Target, a fungal flavin reductase like domain-containing protein: MSSPFHRLLTFFSTRSPHPIPQTITLLDSLRGDLSLGLNFPISLFLALTRHLIFRNTGFFSLRIHVPSVQTSRVLLGGPGRFEIDEKRGYGLGELVGEVRRQGGGVAEVVEAVGCWGLVAARDGRVRGEEVRAYQRGEVMERVAERRRGRGDVLPFWRGGPISVDGHSWAVKKFFGVDVYKKDWKGE

Starting design, a 92-residue minibinder: MSREELEAKGAYIPPFIVAIIALVDPDARERLDELWNRAVAAARTGLPEKRKEVEENKDEIKAILKKFVNMSDDELDAILTFEIEKELERLA

The site on the target combines helical leucines (Leu26, Leu44, Leu48, Leu52) with the loop residues Arg55 and Gly58 through Arg63. At the start, binder Val18, Leu32, Trp36, Ile61, Leu65 and Leu80 surround target Phe60, whose backbone takes a hydrogen bond from binder Arg29. Binder Pro14, Trp36 and Glu83 lie against target Phe59. All structures and binding outcomes here are computed, not measured.

Against the target, the p.Leu32Ile/p.Asp33Glu design is predicted to perform far worse than the starting design, the initial running best. In helix 2, Leu32 rests on target Phe60 while Asp33 grazes Phe60 and Ser61. The variant has no reliable pose. Branching nearer the backbone or a longer acid could disturb the fit around the ring.

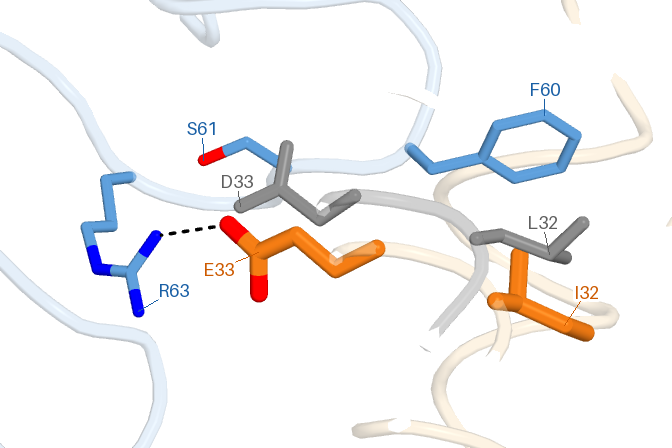
p.Leu32Ile/p.Asp33Glu near target Phe60, Ser61 and Arg63, with old side chains gray, new ones orange and target residues blue. Dashes in these pictures mark polar contacts in a single prediction; only those that persist from model to model count as bonds in the text.

Next is p.Pro14Ser/p.Pro15Arg, predicted to be tighter than the running best. In helix 1, Ser14 keeps the proline's contact with target Phe59 and adds a backbone hydrogen bond to Arg55. Pro15 only brushes target Leu52 and Arg55, whereas Arg15 hydrogen-bonds to the Leu52 backbone. Binder Leu23 also gains contact with target Leu48. Replacing prolines with hydrogen-bond donors plausibly suits this polar stretch, and the pair is carried forward.

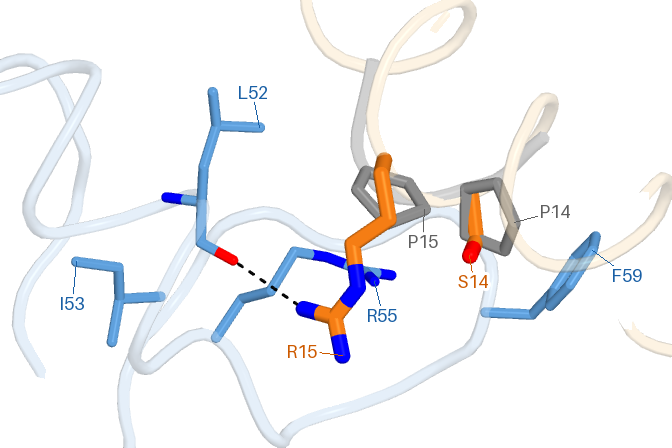
p.Pro14Ser/p.Pro15Arg near target Leu52, Ile53, Arg55 and Phe59.

p.Ala19Arg/p.Leu32Arg renders the binder far less potent in the prediction. Ala19, in helix 1, lightly touches target Leu52 and Leu62, and Leu32 lies on Phe60. No dependable complex emerges with the arginines. Both bring a long, charged side chain to a hydrophobic surface, so either could be responsible.

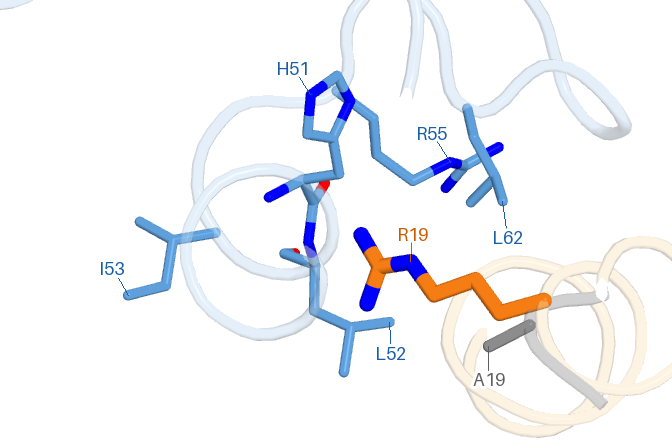
p.Ala19Arg, overlaid on the earlier pose, near target His51, Leu52, Ile53, Arg55 and Leu62.

For modelled binding, p.Leu23Ala/p.Leu65Tyr is very harmful. Leu23 in helix 1 covers target Leu48, and Leu65 in helix 3 contacts Phe60. The variant's placement is uncertain. Alanine may be too short for the first contact, or tyrosine too bulky for the second.

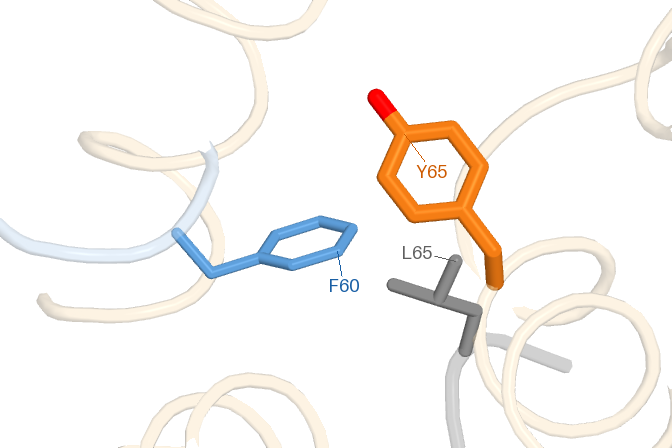
p.Leu65Tyr beside target Phe60.

With p.Leu32Tyr/p.Asp33Phe, predicted affinity falls far below the running best. Both original residues touch target Phe60 in the current model, and the variant finds no convincing pose. Aromatic rings can pack well together, but adding two here may overcrowd the pocket.

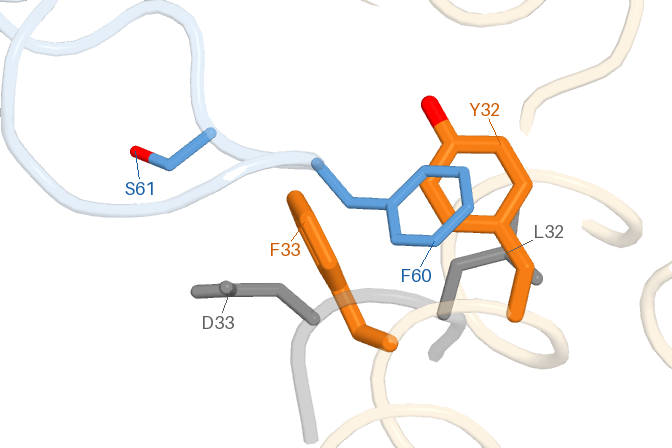
p.Leu32Tyr/p.Asp33Phe near target Phe60 and Ser61.

The p.Asp33Pro design is predicted to perform on par with the running best. Proline keeps the contact with target Phe60 and adds Ser61, and binder Leu23 reaches target Leu44. However, binder Arg29 loses its hydrogen bond to the Phe60 backbone. Gains and losses may cancel, and the replacement is set aside.

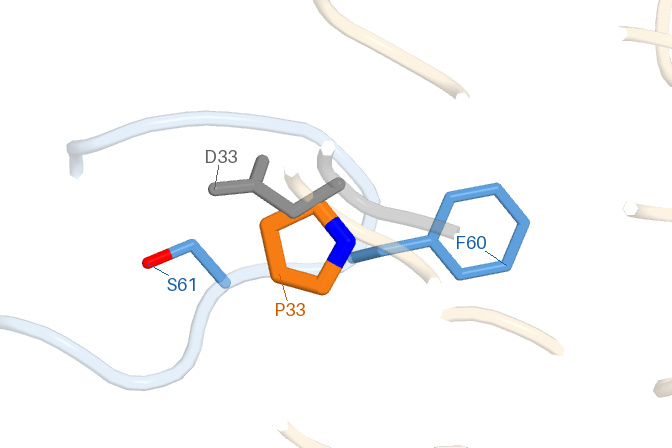
p.Asp33Pro near target Phe60 and Ser61.

p.Trp36Tyr is probably indistinguishable from the running best in predicted binding. From helix 2, tyrosine contacts both target Phe59 and Phe60, as tryptophan does. The smaller aromatic side chain seems sufficient to span them, but Trp36 stays.

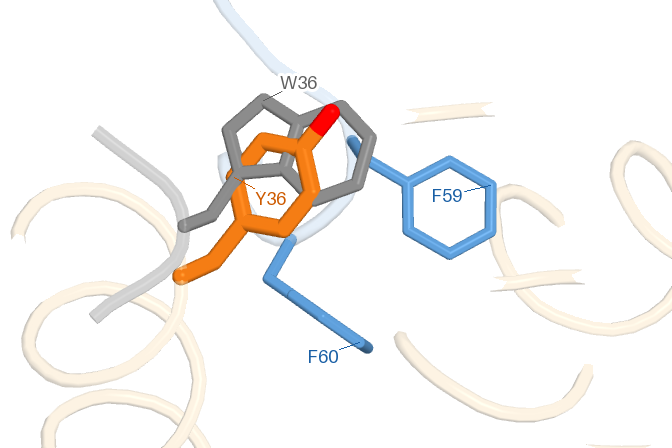
p.Trp36Tyr beside target Phe59 and Phe60.

p.Leu23Ala/p.Leu65Asn makes the binder much less potent in the model. Ala23 loses steady contact with the target, including Leu48, and Asn65 only skims Phe60. Binder Ser14 also loses its backbone hydrogen bond to target Arg55. Reduced hydrophobic packing is a likely cause, though the two replacements cannot be separated.

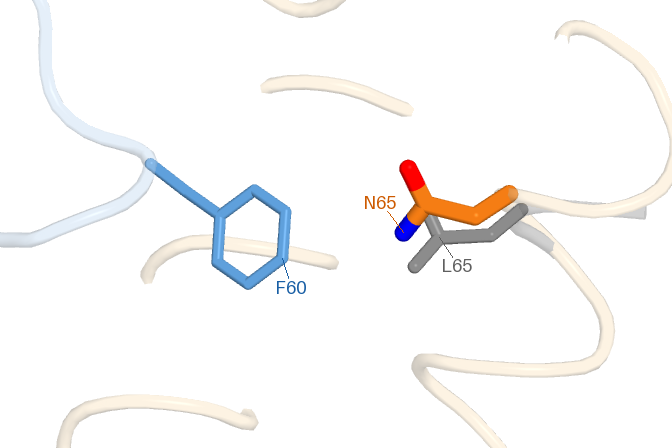
p.Leu65Asn beside target Phe60.

For predicted binding, p.Leu32Met is inconsequential. Methionine rests on target Phe60 just as leucine does, probably because it is flexible, nonpolar and similar in size. The running best keeps Leu32.

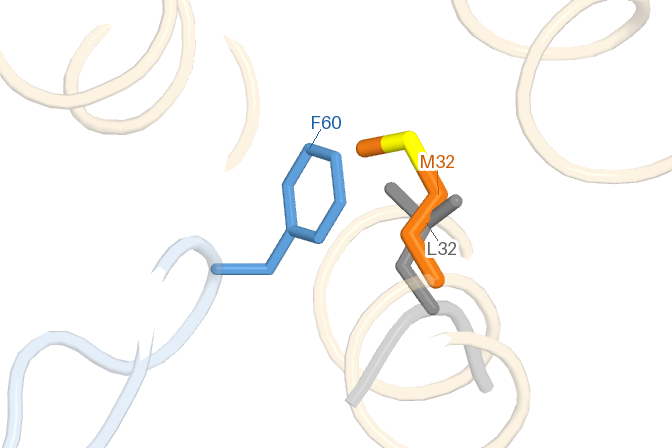
p.Leu32Met beside target Phe60.

With p.Val18Asp, computed affinity is greatly diminished. Val18 in helix 1 sits against target Phe60 and Leu62, and the aspartate variant cannot be placed with confidence. This single replacement suggests that the position needs a nonpolar side chain, since burying a carboxylate there would strip its water without offering a partner.

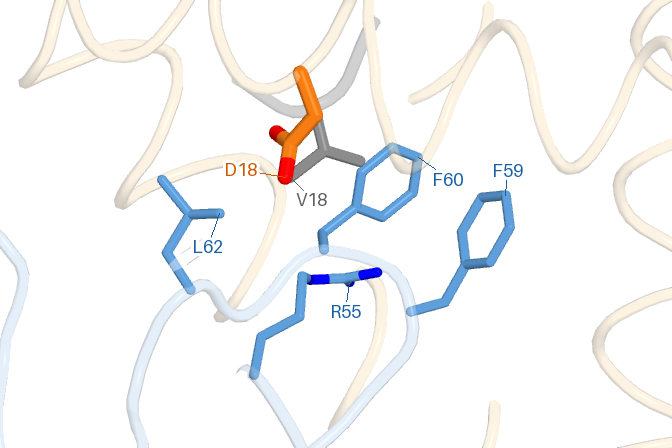
p.Val18Asp near target Arg55, Phe59, Phe60 and Leu62.

Against the target, the p.Val24Thr design is predicted to perform better than the running best. Neither valine nor the similarly shaped, more polar threonine makes steady target contact from this helix 1 position, so the contacts do not explain the gain. Thr24 is carried forward.

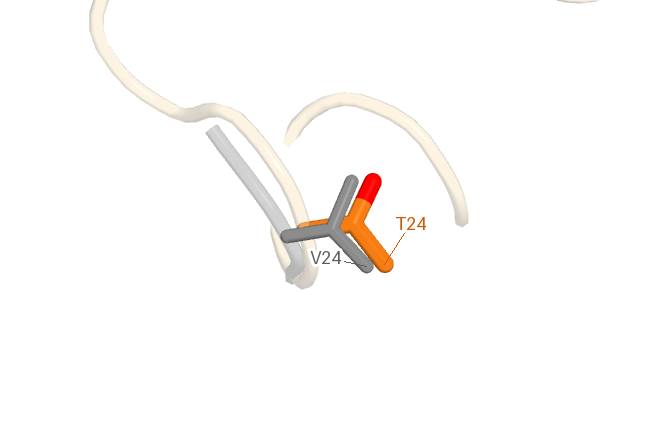
p.Val24Thr, with no target residue close enough to draw.

Next, p.Ala19Pro/p.Asp33Pro is expected to be tighter than the running best. Pro19, like alanine, just brushes target Leu52 and Leu62. Pro33 turns a glancing contact with Phe60 and Ser61 into real packing, again at the cost of binder Arg29's hydrogen bond. Since p.Asp33Pro alone is neutral in the earlier background, the gain may depend on Pro19 or on the combination. Both prolines are carried forward.

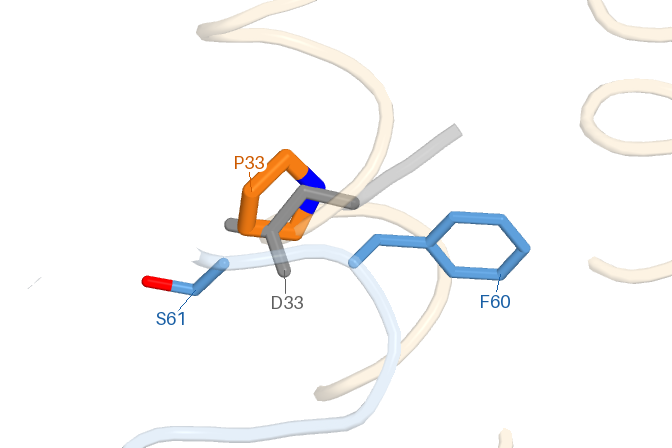
p.Asp33Pro near target Phe60 and Ser61.

p.Val18Tyr renders the binder far less potent by prediction. Tyrosine keeps valine's contacts with target Phe60 and Leu62, adds Ser61 and hydrogen-bonds to the Phe60 backbone. Binder Ser14 and Arg15 gain hydrogen bonds to the backbones of target Phe59 and Leu52, respectively. Yet Ser14 loses its backbone bond to target Arg55, and Arg15 comes close to that like charge. Binder Pro33 also leaves Ser61, and Leu80 leaves Phe60. The large ring appears to displace the target loop, costing more than the new bonds repay.

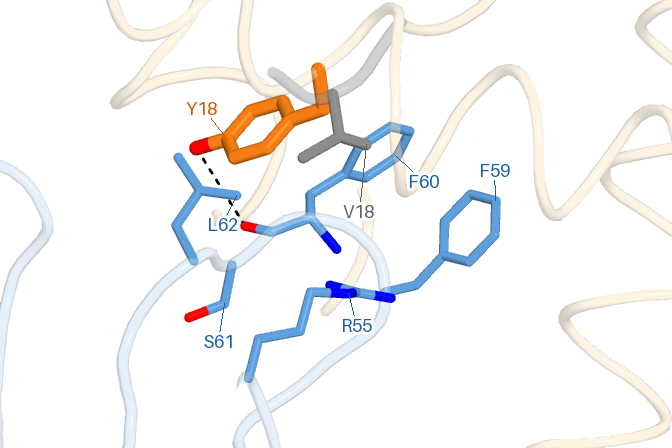
p.Val18Tyr near target Arg55, Phe59, Phe60, Ser61 and Leu62.

For modelled binding, p.Ile13Val/p.Pro33Leu is strongly harmful. Val13 retains isoleucine's contact with target Phe59, and Leu33 retains proline's with Phe60 and Ser61. Binder Ser14 and Arg15 even gain hydrogen bonds to the backbones of target Phe59 and Leu52. These contacts leave the drop unexplained.

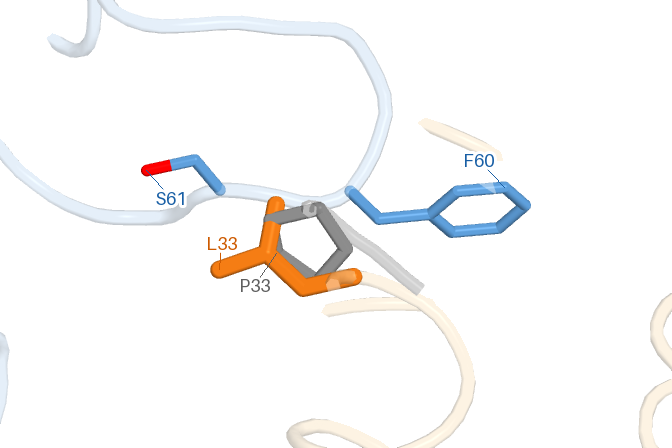
p.Pro33Leu near target Phe60 and Ser61.

With p.Arg29Asn/p.Glu83Gln, predicted affinity stays at the level of the running best. Arg29 no longer has a steady target contact, and asparagine makes none. In helix 4, Gln83 lies on target Phe59 as glutamate does, suggesting that the charge is dispensable. Binder Leu23 loses target Leu48 without an evident net cost. The pair is not kept.

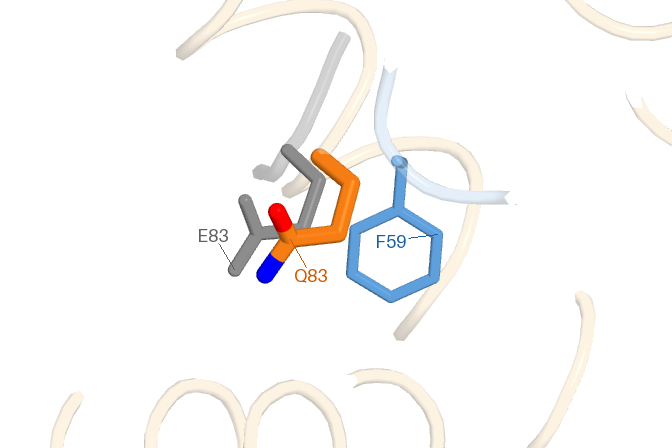
p.Glu83Gln beside target Phe59.

The p.Ile20Tyr design is computed to perform about as well as the running best. Neither side chain holds a contact with the target from this helix 1 position, which probably explains why the added bulk makes little difference. Ile20 stays.

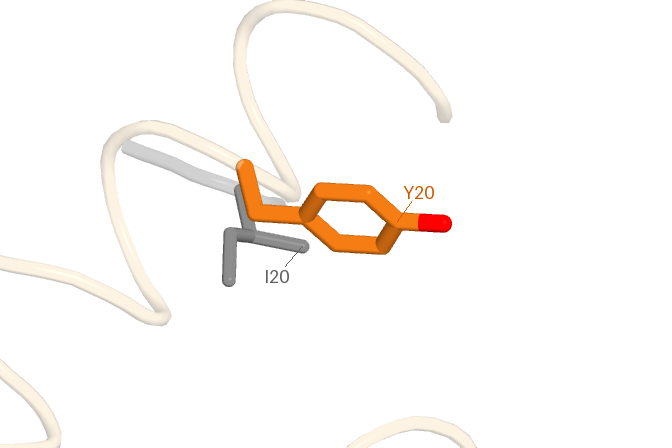
p.Ile20Tyr, with no target residue close enough to draw.

p.Leu65Glu/p.Glu83Phe is predicted to be far looser than the running best. Leu65 and Glu83 contact target Phe60 and Phe59, respectively, and the variant yields no trustworthy pose. A charge in the Phe60 pocket is a plausible cause, although a bulky ring at 83 could also interfere.

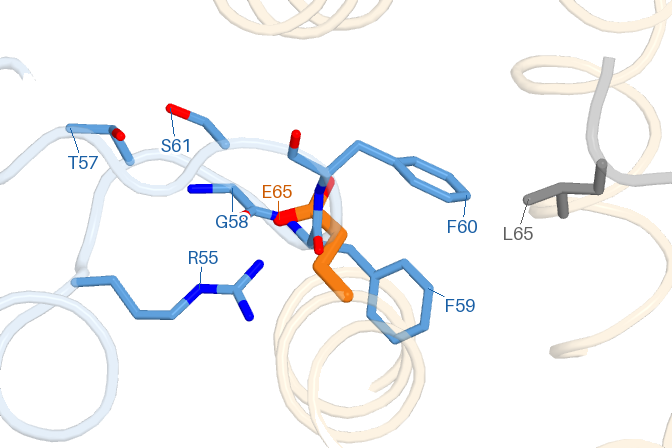
p.Leu65Glu, overlaid on the earlier pose, near target Arg55, Thr57, Gly58, Phe59, Phe60 and Ser61.

p.Ser14Ala/p.Leu65Phe leaves the binder much less potent in the prediction. In the running best, Ser14 touches target Phe59 and hydrogen-bonds to Arg55 through both backbone and side chain, while Leu65 contacts Phe60. The variant's pose is unresolved. Losing the serine hydroxyl, crowding Phe60, or both could account for this.

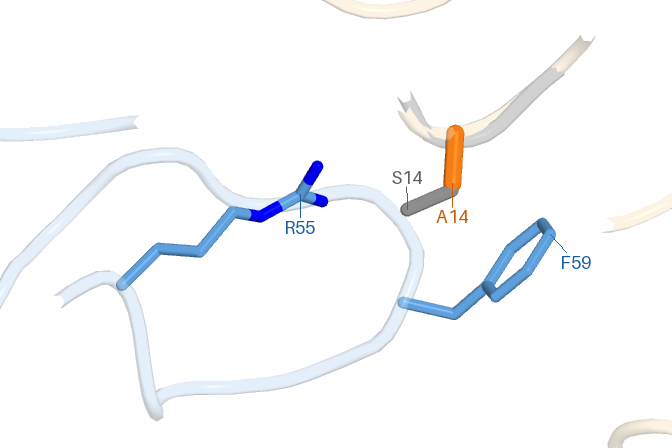
p.Ser14Ala, overlaid on the earlier pose, near target Arg55 and Phe59.

The best design overall is p.Pro14Ser/p.Pro15Arg/p.Ala19Pro/p.Val24Thr/p.Asp33Pro, predicted to bind far better than the start, with a confidently modelled interface: MSREELEAKGAYISRFIVPIIALTDPDARERLPELWNRAVAAARTGLPEKRKEVEENKDEIKAILKKFVNMSDDELDAILTFEIEKELERLA

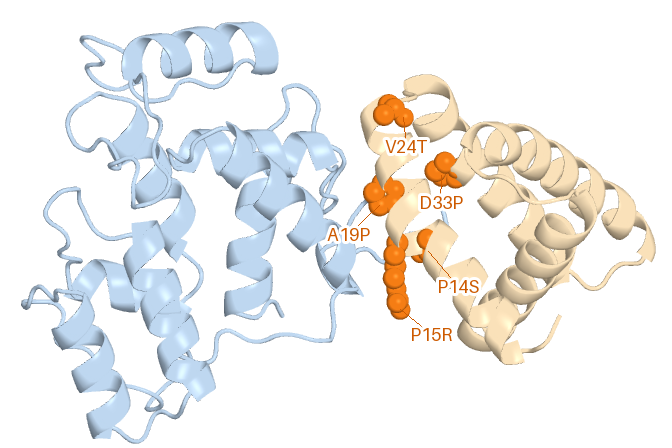
The final complex, with the target pale blue, the binder pale orange and side chains that differ from the start as orange spheres.

For this target, the predictions favor a snug, largely nonpolar pocket around Phe60, formed by binder Val18, Leu32, Pro33, Trp36, Ile61, Leu65 and Leu80. Position 18, which also contacts target Leu62, appears to need a small hydrophobic side chain. Position 32 accepts leucine or methionine, and position 36 tryptophan or tyrosine. Leucine is the safest choice at 65, where every alternative fares badly, though always alongside a second replacement. Target Phe59 is covered by binder Ile13, Ser14, Trp36 and Glu83, with glutamine apparently tolerated at 83.

Around that core, the final model has binder Ser14 hydrogen-bonding to target Arg55, Glu30 forming a salt bridge with target Arg63, and Leu23 lying on target Leu48. Arg15, Pro19 and Thr24 belong to the predicted gains without having firm contacts in that model. The predictions argue against placing new charges or additional bulky rings around Phe60, and against accepting extra hydrogen bonds at the expense of the existing fit.